Student: How does a nanobody grip a site where proline rings and other nonpolar side chains lie among charged residues? The target is the PpiC domain of the chaperone SurA from Pseudomonas fluorescens.

Target: SEELHLANILIPTPESANSEAIQSAARQAMEVYQQLKQGADFAQLAIARSGSDNALEGGDMGWRKAAQLPPPFDRELSAMAVGDITQPARTPGGFIILKLLD

Starting nanobody: AVQLQASGGGFVQPGGSLRLSCAASGFTFSSYDMGWFRQAPGKEREFVSAIWSDGSGTYYADSVKGRFTISRDNSKNTVYLQMNSLRAEDTATYYCAASREGLFFEEEMDYWGQGTQVTVSS

Predicted starting complex, target first:
């Protein structure tokens, strides 16, 4: 029914990442998450830390259909208010934090 | 030119099995996460399964978990979907897709295959 305006921060894992590299990415993602919880600006952190193609746009993903949210975010986003962020989540390409912009 | 060529679809009775293959060319297959989506007539395309570029992690939609298994063989540039215990509601065109970003929203996939039809008939 509804569309969600989302932004993301991706902390990427290398293609052949071993467990140490995955743990390092997880730690970096948690550091970003803690800074966001302490009031840091999401867009500025995306510019500084995100490995996603939209990093220079502050992580802006545009609008996505709520009914088509893929795992792992399908449950978490349905419970969020505008302005909330997700905890870092492991995806195939790294650790991702999403923000509900609208 | 990038190509993702899905095959292995067909007609099967409920409870049966099929194995889909998706052969990739024109890009560095081992650098991409791979996924399967499906679209039934009159429905929106939906996520089915995903596998990390090195094969170490997999994701499944709840509707297929325990019945479908995704795998990949980077030496053959191919991703597979083993579909067991098929049901009528699995009838759809199945598409493989590739992403470097690792998000499996339809809008975030870099490349799409043309699909292969799976029909589960009673």

Tutor: It has to cover nonpolar surface while leaving charges either paired or in water. All structures and outcomes here are computed predictions about the interface, not measurements. Numbering runs sequentially along each chain, without an antibody scheme.

Student: The first candidate changes the binder by D33->N, W52->F and E101->N. What happens?

Tutor: D33 rests on target P92 and W52 on target R90 and P92, while E101 grazes target L10, S52 and I96. The set is predicted to be neutral, so the start remains the current lead. F52 lies against target T91 and P92 while N33 loosens, perhaps an even trade.

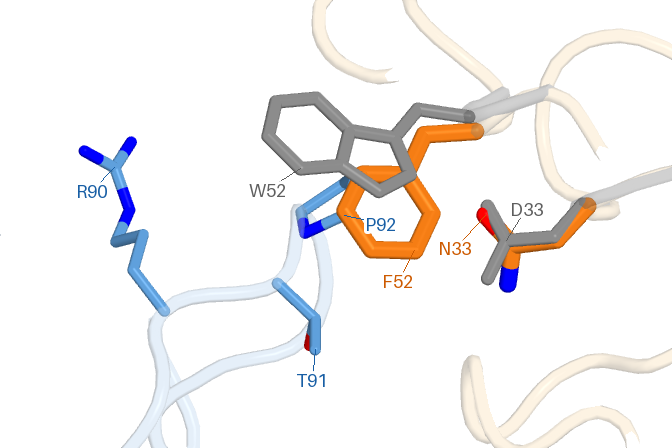
W52->F and D33->N near target R90, T91 and P92, with old side chains gray, new ones orange and target residues blue. These views use one predicted model apiece and draw its polar contacts as dashes; some don't hold up in repeat predictions, and the text doesn't count them.

Student: What about S99->T, F104->Y and E108->D, all in CDR3?

Tutor: S99 has no steady partner, F104 contacts target P70, and E108 forms a salt bridge with target R64. The modelled interface improves, making this the current lead. D108 keeps the bridge and also packs against R64. The shorter acid may fit better, though the three changes share the credit.

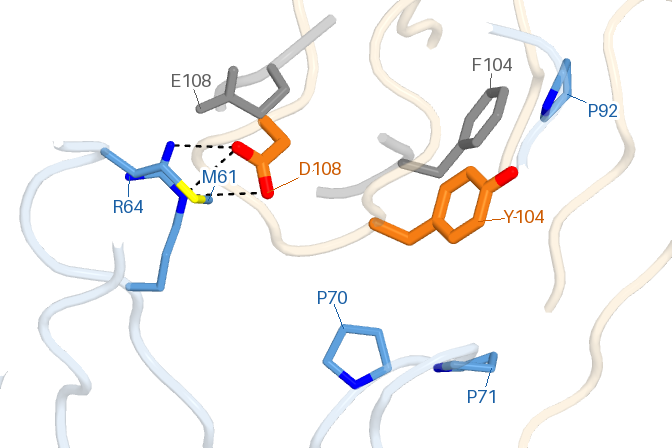
E108->D and F104->Y among target M61, R64, P70, P71 and P92.

Student: From there, W52->Y, Y104->W and D108->Q?

Tutor: W52 now sits on target T91 and P92, Y104 brushes target P70 and P71, and D108 pairs with target R64. This is predicted to destabilize the complex greatly. No reliable pose emerges, and losing the bridging charge is one possible cause.

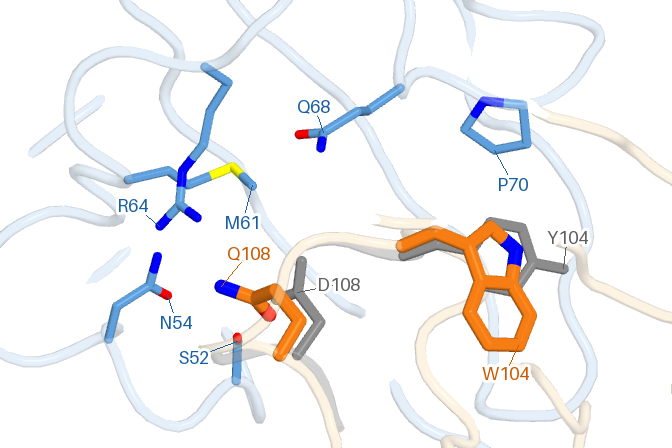
D108->Q and Y104->W with target residues including R64 and P70.

Student: And F105->I alone?

Tutor: F105, in CDR3, nestles among target L6, R64, A66, L69, P70 and L77. The candidate is predicted to bind more tightly and becomes the current lead. I105 keeps only R64 and P70, but the pose shifts, bringing binder S31 onto target E15 and binder D33 onto target P92. The gain may come from that repositioning.

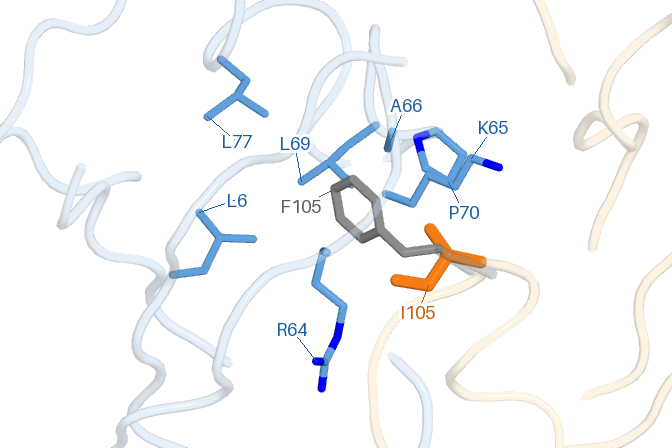
F105->I beside target L6, R64, L69, P70 and L77.

Student: What does E101->T do?

Tutor: In the shifted pose, E101 lies against target L10 and hydrogen-bonds to target S52. The change is predicted to be very harmful, leaving the binder's placement uncertain. Threonine may be too short for those contacts, or its branching may strain CDR3.

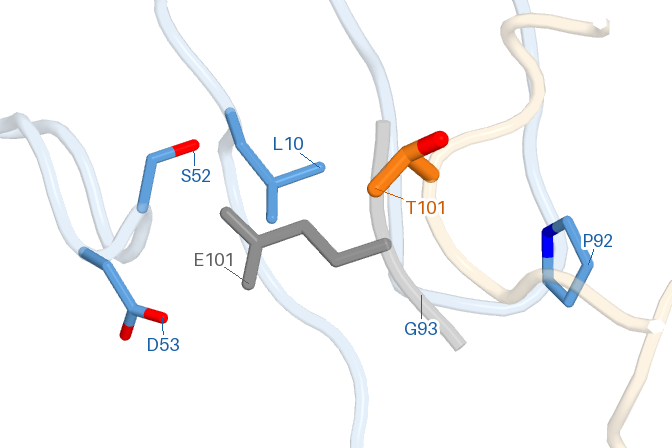
E101->T near target L10, S52 and D53.

Student: Suppose we take D33->S, I105->R and D108->L.

Tutor: D33 bridges to target R90 and touches P92, I105 contacts target R64 and P70, and D108 bridges to R64. The modelled interface deteriorates sharply, with no dependable pose. Removing two acids and adding a positive charge probably suits these target arginines poorly.

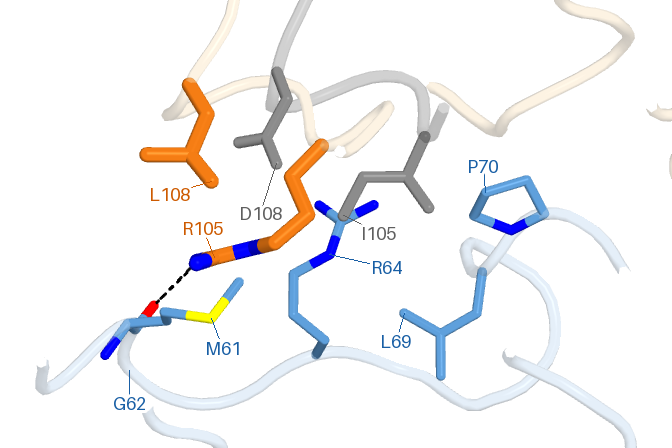
I105->R and D108->L near target M61, R64, L69 and P70.

Student: How about W52->F, E101->S and I105->F?

Tutor: W52, in CDR2, leans on target R90, E101 on target L10 and S52, and I105 on target R64 and P70. Weaker binding is predicted. F105 regains target L6, L69 and L77, but F52 has no steady partner. The pose moves, and binder Y59 and D62 lose polar links to target R90 and R75, which may contribute.

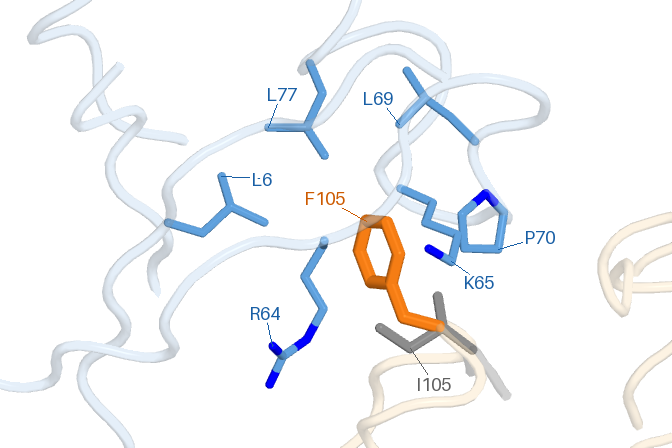
I105->F among target L6, R64, L69, P70 and L77.

Student: And E101->W, G102->Y and D108->I?

Tutor: E101 holds target L10 and S52, G102 skims target T91 and P92, and D108 pairs with target R64. Together the changes are predicted to be strongly deleterious, and no pose is trustworthy. Two large rings may crowd the loop just as its salt bridge disappears.

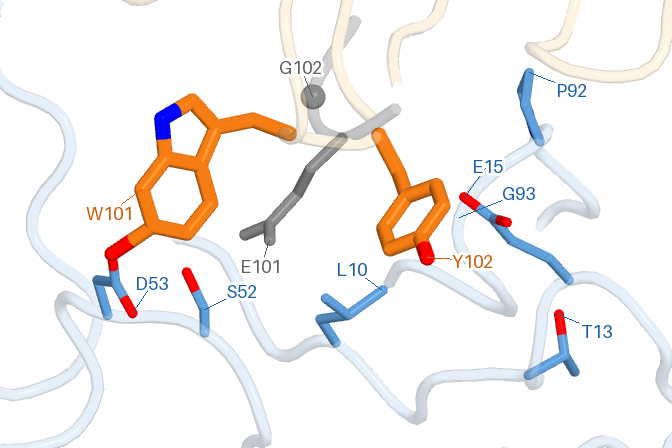
E101->W and G102->Y near target L10, S52, P92 and G93.

Student: What of S31->T, in CDR1?

Tutor: S31 touches target E15 and hydrogen-bonds to it. The change is predicted to be harmless, but is not kept. T31 retains the packing without the bond, perhaps offset by a new salt bridge from binder E107 to target R64.

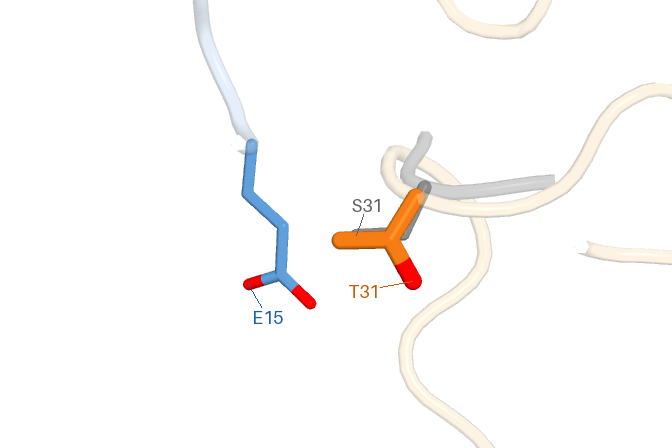
S31->T beside target E15.

Student: Next, W52->A, T99->V and E107->D?

Tutor: W52 contacts target R90, T99 rests on target P92, and E107 hydrogen-bonds to the backbone of target K65. This candidate is predicted to bind more weakly. V99 preserves its contact, but A52 and D107 hardly reach their partners, and binder E44 loses its bridge to K65. Shortened side chains plausibly cost some grip.

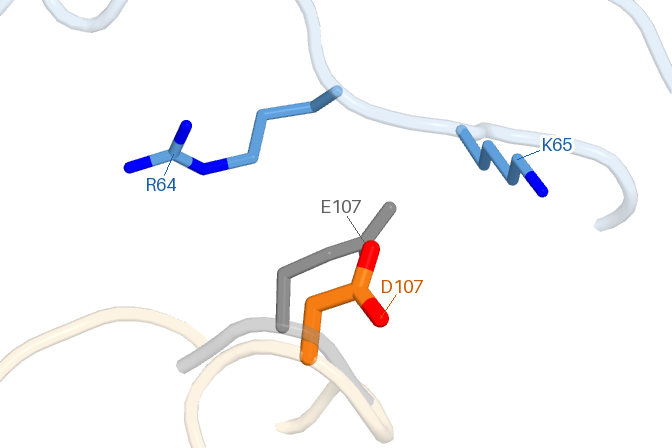
E107->D beside target R64 and K65.

Student: What happens with W52->S, E101->S and I105->F?

Tutor: Again, the old residues meet target R90, L10 with S52, and R64 with P70, respectively. The set is predicted to stabilize the complex and becomes the current lead. In a shifted pose, F105 adds target L69 and L77, while binder T28 and R100 engage target E15.

Only position 52 separates this from the earlier W52->F, E101->S and I105->F candidate, so serine is favored over phenylalanine here. Neither makes a steady contact; perhaps the small polar residue lets the loops settle differently.

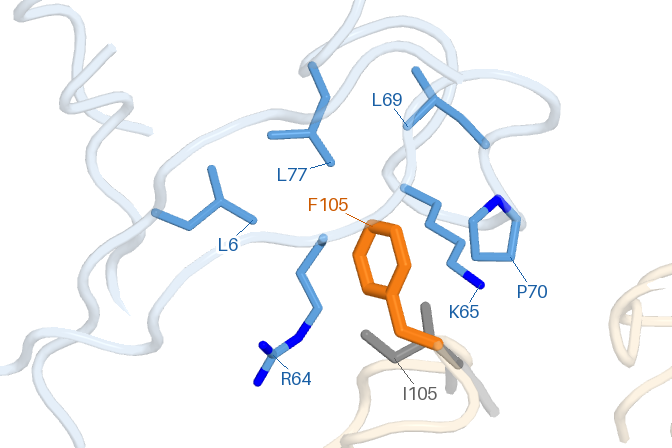
I105->F with target L6, R64, L69, P70 and L77.

Student: From that design, R100->E, L103->A and Y104->P?

Tutor: R100 hydrogen-bonds to the target backbone at T13, P92 and G93 and lies along E15. L103 covers target F73, I96 and L98, and Y104 covers target P70, P71 and P72. The modelled interface deteriorates severely, without a credible pose. Stripping nonpolar contacts and placing an acid near target E15 could both matter.

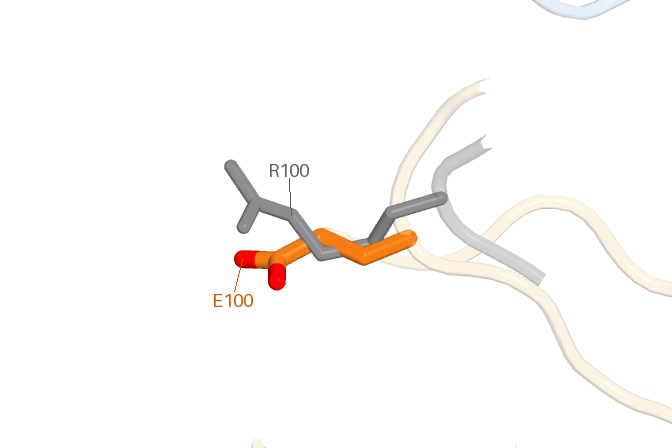
R100->E, with no target residue near enough to be drawn.

Student: And R100->F by itself?

Tutor: It replaces the arginine spanning target T13, E15, P92 and G93, and is predicted to be neutral. The current lead stays. F100 still packs against P92 and G93 and keeps the backbone-to-backbone bond with G93, suggesting that the positive charge is dispensable.

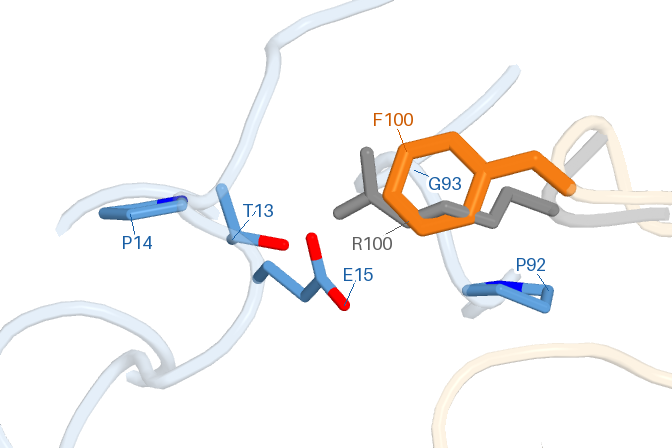
R100->F near target T13, E15, P92 and G93.

Student: What about S31->T, D33->N and Y104->P?

Tutor: S31 touches target E15, D33 target P92, and Y104 the target's run of three prolines. A large destabilization is predicted, with no clear placement. S31->T and D33->N each appear in earlier neutral candidates, so suspicion falls on proline, which removes an aromatic ring and constrains the backbone, though it is never tried alone.

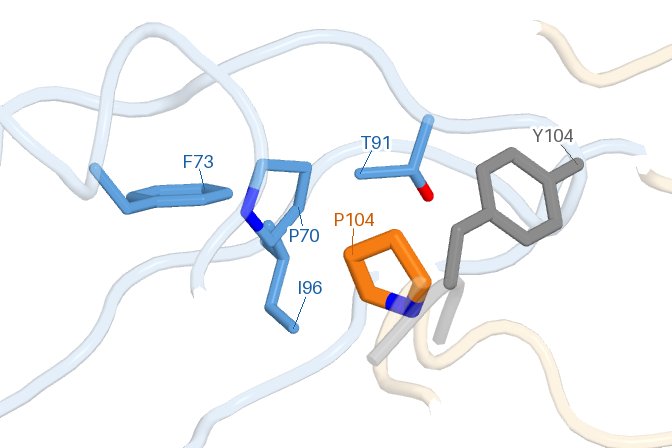
Y104->P with target P70, F73, T91 and I96.

Student: How does R100->T fare?

Tutor: Arginine's contacts with target T13, E15, P92 and G93 are again at stake. Threonine is predicted to be harmless, though it is not carried forward. It keeps P92 packing and the G93 bond and adds a backbone hydrogen bond to target T91, so main-chain pairing may do much of the work.

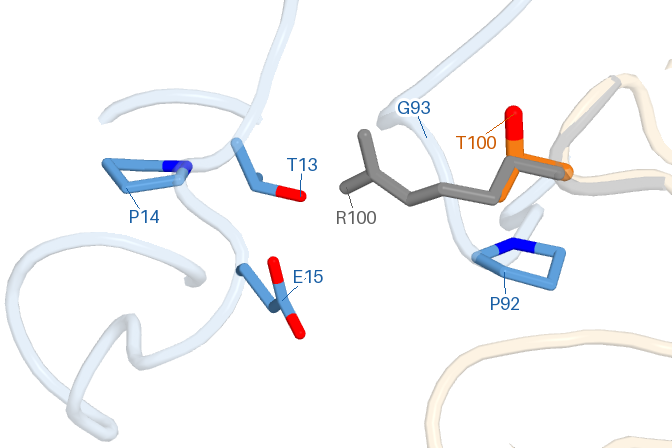
R100->T beside target T13, E15, P92 and G93.

Student: And S31->T, R100->E and E107->D?

Tutor: S31 and R100 both contact target E15, R100 also holds the nearby target backbone, and E107 rests on target R64. The combination is predicted to be highly deleterious, and its pose is unresolved. Repulsion between binder E100 and target E15 is plausible, but the shorter D107 could contribute.

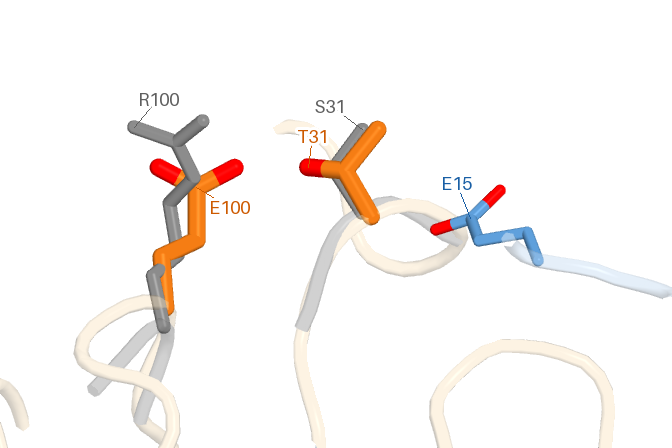
R100->E and S31->T near target E15.

Student: What follows from R100->K, S101->Q and F105->E?

Tutor: R100 spans the target loops around E15 and P92, S101 grazes target T91 and I96, and F105 sits among target R64, L69, P70 and L77. This is predicted to be very harmful, with no convincing pose. Forcing a carboxylate against leucines is a likely cost.

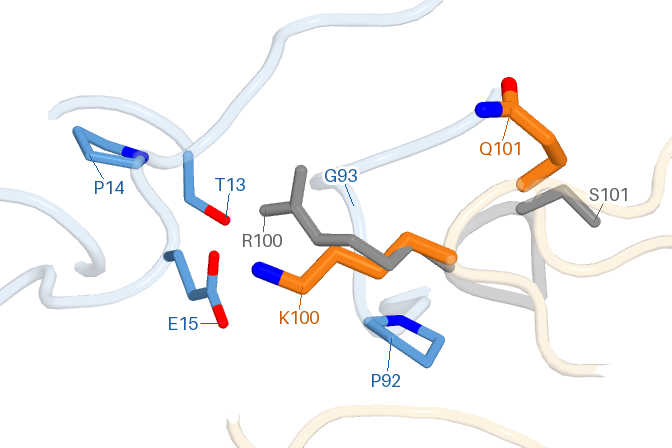
R100->K and S101->Q near target T13, E15, P92 and G93.

Student: And R100->N?

Tutor: The starting contacts are the same: target T13, E15, P92 and G93. The modelled interface deteriorates. Yet N100 bonds through its backbone to target T91 and G93 and rests on P92, much as threonine does, so the contacts don't explain the difference.

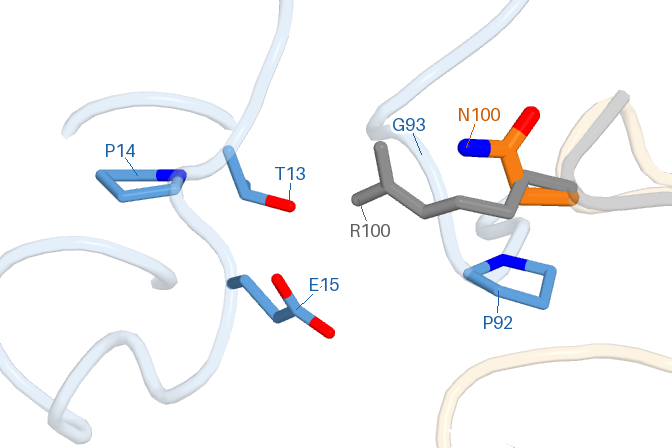
R100->N with target T13, E15, P92 and G93.

Student: Which design is best overall?

Tutor: The one carrying W52->S, S99->T, E101->S, F104->Y and E108->D, with F105 restored. It is predicted to bind far more tightly than the start, in a confidently modelled pose.

Final design: AVQLQASGGGFVQPGGSLRLSCAASGFTFSSYDMGWFRQAPGKEREFVSAISSDGSGTYYADSVKGRFTISRDNSKNTVYLQMNSLRAEDTATYYCAATRSGLYFEEDMDYWGQGTQVTVSS

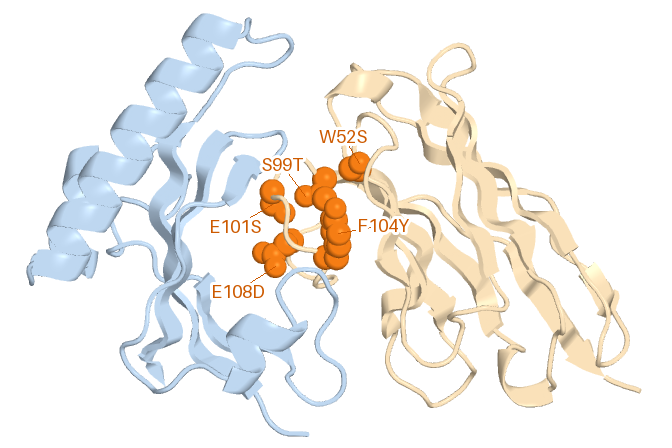
The final complex, with the target pale blue, the binder pale orange and side chains that differ from the start as orange spheres.

Student: So what does this target want from a binder?

Tutor: The predictions favor a CDR3 with a nonpolar core and an acidic edge. Binder L103 covers target F73, I96 and L98, aromatic Y104 lies on target P70 to P72, and a hydrophobic residue at 105, phenylalanine or isoleucine depending on the pose, meets target R64 and P70. Binder D108 pairs with R64, with E107 alongside.

Around that core, binder F47 and Y59 add rings against the target prolines, E44 pairs with target K65, T28 and S31 meet target E15, and D33 rests on target P92. Binder position 100 bonds to the backbone of target G93 and accepts arginine, phenylalanine or threonine better than asparagine. With S101 and F105 present, binder position 52 favors serine over phenylalanine.

The predictions disfavor threonine in place of binder E101, as well as candidates that lose the acid at 108 or carry a charge at 105, glutamate at 100, proline at 104 or aspartate at 107, although those warnings come from combined changes.